The target is an N-acetyltransferase from Bacteroidota.

Target sequence: MSIVTKFALATDESIDMLLKLVHELVIEKYSQVLNSQQLQEYIEKYYSPKYFVSEMNSMSNQSLMVYADNVAVGYARVTSRGKVPELLNDKRVVRIADFSILQSFMKPDVQESLWQKCFSVCKYVDAIWINEYQKNPILEFFESKGFLSKAGTFELDEIPLPSVCMIYQNSLK

Starting nanobody sequence: QLQLVESGGGLVQAGGSMRLSCAASRNIRDFVMGWHRQAPGKQRELVAKIIDDIPNYADSVKGRFTISRDNTKNTVYLQMNSLKVEDTAVYYCAALDLLTAELYWGQGTQVTVSS

The predicted pose of the binder on its target:
């Protein structure tokens, strides 16, 4: 199985495939914690063609796609957007958001490929943060990469679900 | 409070090369730098961006264009090789401040590729 992660931009040729993939990822990620109406509203708001293209083409976002045997199976976004945790105010930070892989391709080497490319974008900032719903299995993966949970009460901005904020601080000279 | 000034645009024959420069009014170390373009009747699109030394390219220019930055000169470059008529556009320099999330734009430079 050939695994590669690439930067992605929305193009006329790629957008339909990208939307199909991210819709599947969102459904798999949230179907256990959102009812059908909430999930549909979330997809319509944040993964409509116009909104998704605008976000992918924004300087604020670096989109990444992991491929298995030339089929796109995962997606992540490294972004300067979002409500930065207060302890990171005045620091150069990015968020890893939407880090997800189709369940049928959820293997360590696929996760590692997507992670390594995300991390390569992030090596120049002071810290990396994530905000994921409580008990999301991906939290253990980020813990294994050196992310530490922050004490406090958190919610996702887009969906009022309780969440965990985790922070990775880059080694500073 | 960042000003961006593009230069290097003009007329070039298909298959030719051109180098665009973007001079920033101050230190760009903490910025994502990028180039966008807008062809007549089309939406502005990202061509290339660079965070520190890691570039990202639109598929249509990958292998032909190279973005680079020189932080000591506060300058970003776009080397454009193997130019095609469809590369004709106004090219804009862009900068995103990683600390404040503010986005800055230059006024653009015209690139015209003739057959």

All structures and changes in binding described here are computed by a model, not measured.

The first design makes I54L in the binder's CDR2, where isoleucine rests against target F7 and S120. Predicted binding is about unchanged, and the starting sequence remains the template. Leucine keeps the contact with F7 and loses S120, apparently at little cost.

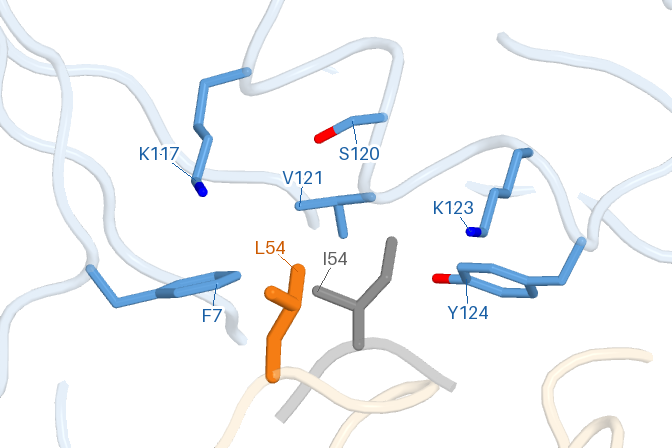
I54L beside target F7, S120 and V121, with the old side chain gray, the new one orange and target residues blue. These views use one predicted model apiece and draw its polar contacts as dashes; the text goes by what most predictions agree on, which may be fewer bonds.

The next design combines I54L with P55T and the CDR3 mutations L98M and A101D. Binder P55, L98 and A101 only graze target F7, V93 and S80, respectively. It outperforms the template in silico and replaces it. Binder L54 now reaches target F7, S120 and V121, and D101 hydrogen-bonds to target S60 and S80. Those bonds are a plausible source of the gain, though no single mutation can be credited.

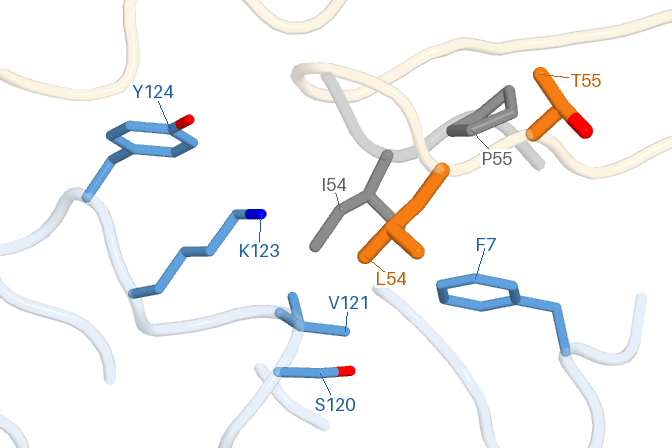
I54L and P55T near target F7, S120 and V121.

I51E puts a charge in CDR2, where isoleucine lies against target Q62. The result is a poorer predicted binder and is set aside. The glutamate hydrogen-bonds to Q62 and forms a salt bridge with target R92, while binder D52 switches its own bridge from target K123 to R92. The new pairings may not repay the cost of stripping water from a carboxylate.

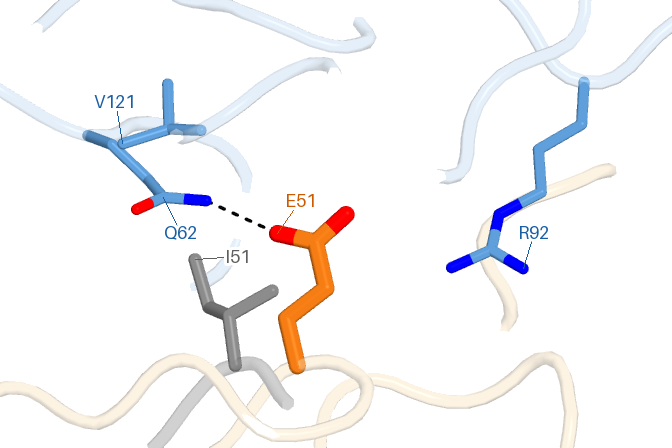
I51E with target Q62, R92 and V121.

L96G removes a CDR3 side chain that sits against target M59 and S60. This design underperforms badly in silico and is dropped. The model finds no reliable placement for it, suggesting that the leucine's bulk helps seat the loop.

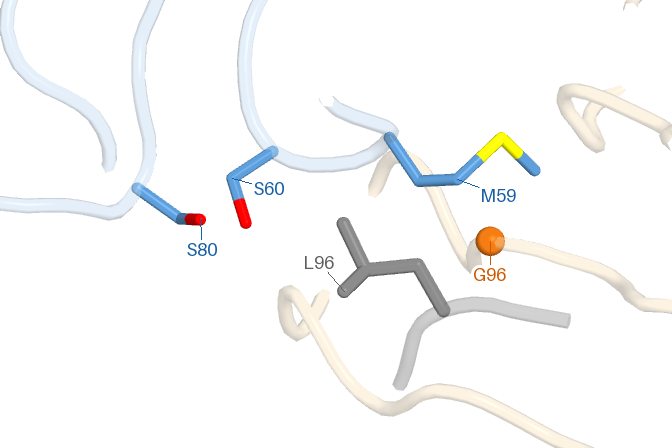
L96G with target M59, S60 and S80.

G34M, K49T, N56E and D101H span all three CDRs. Binder G34 grazes target M59, while K49 touches M59 and hydrogen-bonds to target Q62 and the N61 backbone. Binder N56 rests on target F7 and L9, and D101 bonds to target S60 and S80. The combination is a far poorer predicted binder, so the template stands. With no trustworthy pose and several contacts altered at once, the cause cannot be assigned.

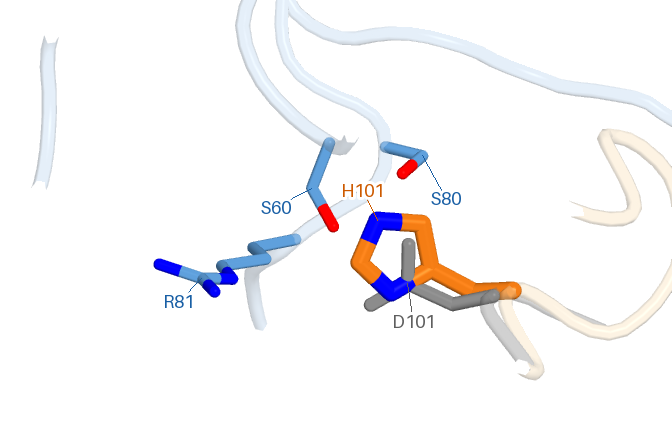
D101H, laid onto the earlier design's pose, near target S60, S80 and R81.

N56A shortens the CDR2 residue lying on target F7 and L9. It outperforms the template by a wide margin in silico and is carried forward. Alanine keeps both contacts and adds target A8; elsewhere, binder R29 and D30 settle against target Y124, and V32 against target Q62. A small nonpolar side chain probably fits this hydrophobic stretch more closely, at least in this background.

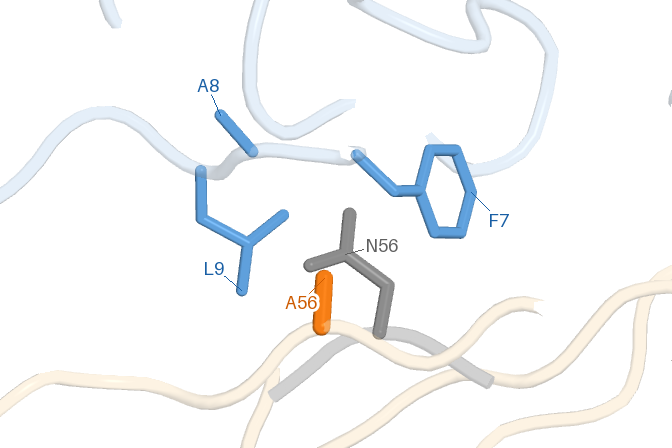
N56A against target F7, A8 and L9.

The following design pairs R29D and D30S in CDR1 with the reversions T55P and A56N. Binder R29 and D30 touch target Y124, and D30 forms a salt bridge with target R92. Binder T55 grazes target F7, and A56 covers F7 through L9. Predicted binding stays about level, and the template is kept. The new CDR1 residues only brush Y124, and asparagine loses target A8. The contacts do not explain why giving up alanine is tolerated here; its benefit may depend on context, or the other mutations may compensate.

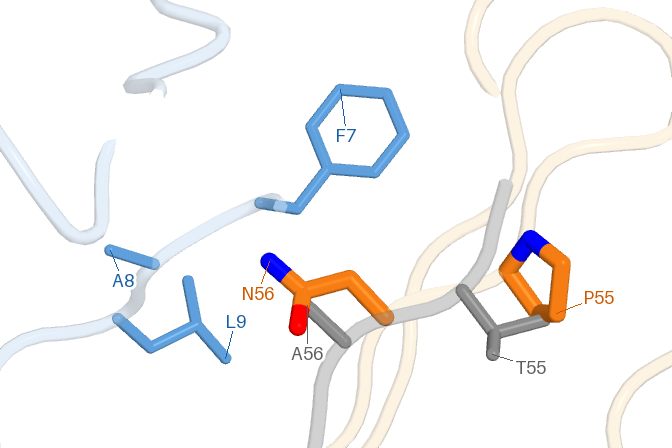
A56N and T55P beside target F7, A8 and L9.

D101N neutralizes the CDR3 aspartate that hydrogen-bonds to target S60 and S80 and nestles against the latter. The design underperforms in silico and is not kept. Asparagine retains both bonds but loses the close fit against S80. A charged carboxylate may be the stronger acceptor for these serines.

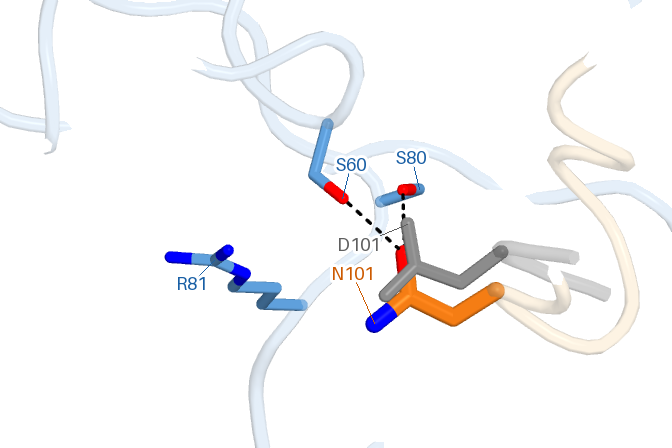
D101N with target S60, S80 and R81.

R29K, V32G, L54D and Y57V come together. In the template, R29 touches target Y124, V32 meets target M59 and Q62, L54 lies against target F7, K117 and V121, and Y57 skims target L9. The design performs much like the template in silico and is not adopted. Binder D54 keeps F7 and forms a salt bridge with K117, while K29 and G32 make only faint contact. The new charge pair may offset lost packing.

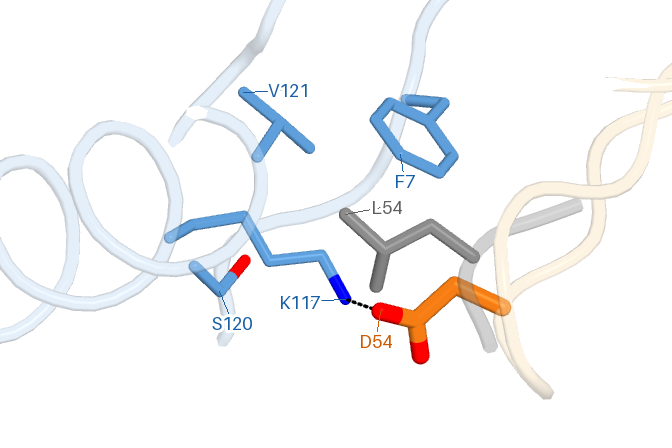
L54D among target F7, K117, S120 and V121.

L103Y enlarges a CDR3 residue that touches target M59. This gives a poorer predicted binder, so leucine stays. Tyrosine still meets M59 and adds a hydrogen bond to its backbone, but binder K49 loses its packing with target F7 and M59, and V32 loses target Q62. The ring seems to gain locally at the expense of the surrounding fit.

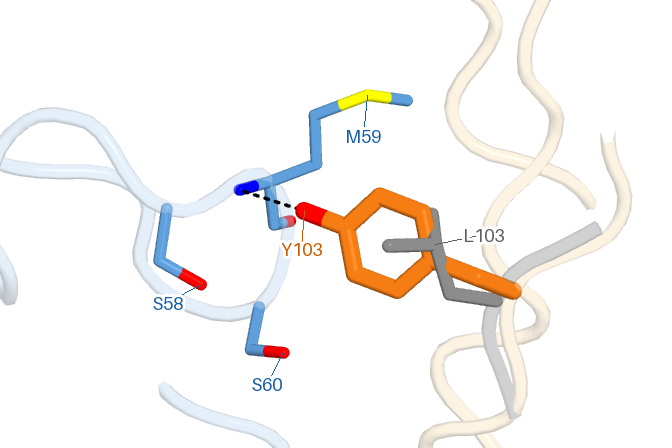
L103Y beside target S58, M59 and S60.

L99G removes the CDR3 side chain resting on target R92. The design is a better predicted binder and becomes the template. Glycine makes a backbone-to-backbone hydrogen bond with target V93. Binder D97 gains a salt bridge with R92, and M98 gains a backbone hydrogen bond to target S80, as D101 loses its bond there. Glycine's small size and flexibility likely let the main chain approach the target's strand.

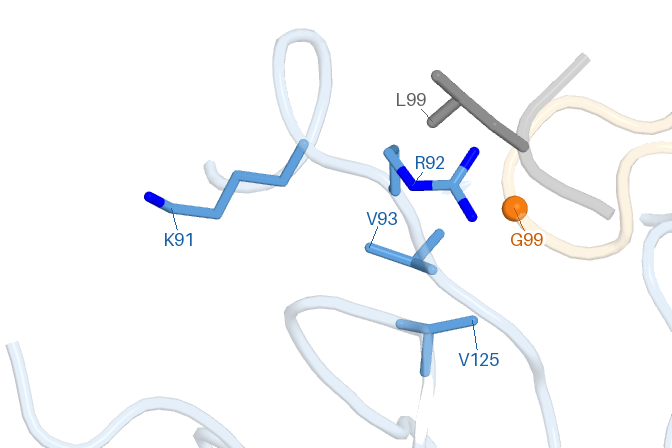
L99G near target K91, R92 and V93.

G99R places a long, positive side chain at the position bonded to the backbone of target V93. In silico it underperforms severely, and glycine is retained. Arginine bonds to the backbone of target D90 instead and lies against target R92, which is also positive. Repulsion and the lost V93 bond probably both contribute.

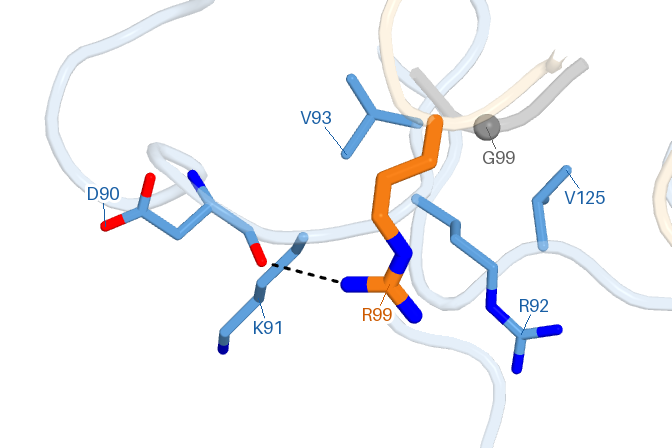
G99R near target D90, R92 and V93.

Another design combines T55L, L96Q, G99Y and T100Y. Binder T55 and T100 lightly touch target F7 and R92, respectively, L96 sits against target M59 and S60, and G99 bonds to target V93. It is a much poorer predicted binder and is discarded. Binder Q96 keeps its neighbors and adds a hydrogen bond to S60, Y99 leans on R92 without the V93 bond, and Y100 finds no steady partner. The result fits a preference for glycine at 99, but any of the mutations could contribute.

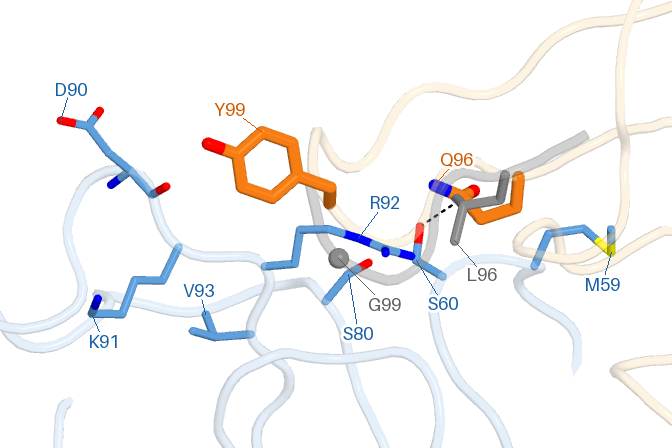
G99Y and L96Q with target M59, S60, R92 and V93.

D30L replaces the CDR1 aspartate that pairs with target R92 and touches target Y124. Predicted binding hardly moves, leaving the template as it is. Leucine keeps the Y124 contact without the salt bridge, which therefore appears dispensable, perhaps because binder D97 also pairs with R92.

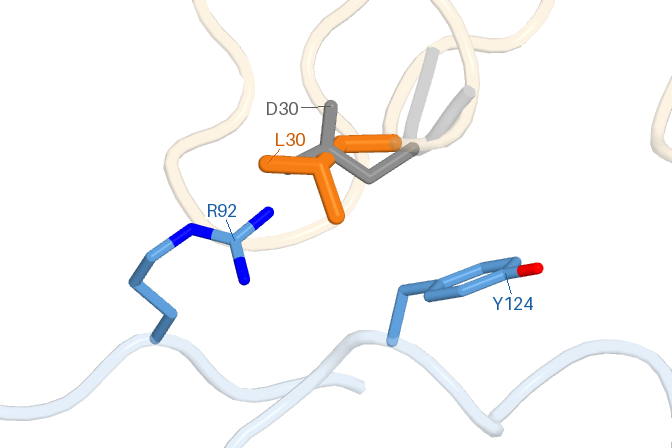
D30L with target R92 and Y124.

L96F brings an aromatic ring to the CDR3 position against target M59 and S60. The design underperforms the template in silico and is left behind. Phenylalanine keeps both contacts and reaches target S80, but binder K49 loses its bond to the backbone of target S58, and M98 loses target V78. The ring may be too bulky to fit without shifting other contacts.

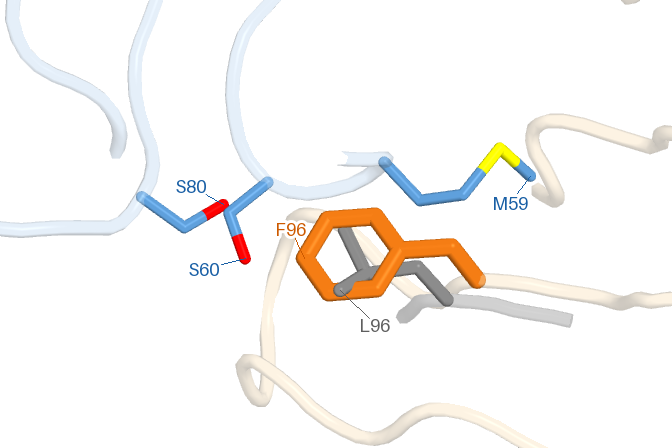
L96F with target M59, S60 and S80.

The best design overall carries I54L, P55T, N56A, L98M, L99G and A101D. It is a far better predicted binder than the start, and its interface is modelled with confidence.

Final sequence: QLQLVESGGGLVQAGGSMRLSCAASRNIRDFVMGWHRQAPGKQRELVAKIIDDLTAYADSVKGRFTISRDNTKNTVYLQMNSLKVEDTAVYYCAALDMGTDELYWGQGTQVTVSS

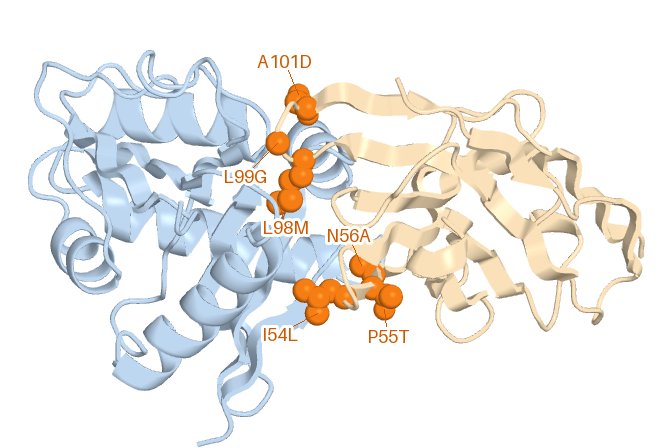
The final complex, with the target pale blue, the binder pale orange and side chains that differ from the start as orange spheres.

For this target, the predictions favor close, moderately sized nonpolar packing around target M59, supplied by binder V32, L96 and L103 alongside H36. Leucine is preferred to glycine or phenylalanine at 96 and to tyrosine at 103. Binder K49, never mutated alone, links this area to target F7 and L9 and hydrogen-bonds to target S58, N61 and Q62. In CDR2, the predictions favor a small alanine at 56 against target F7 through L9, and isoleucine over glutamate at 51.

In CDR3, they favor glycine at 99, for backbone pairing with target V93, and aspartate at 101, beside target S60 and S80. Binder D97 pairs with target R92, and M98 lies against target V78, V94 and V121. Binder positions 29, 30 and 54 appear more forgiving. The changes to avoid are an acid at 51, aromatic rings at 96 or 103, and a large side chain at 99, especially a positive one. An added hydrogen bond or salt bridge often fails to improve predicted binding when existing contacts are lost along the way.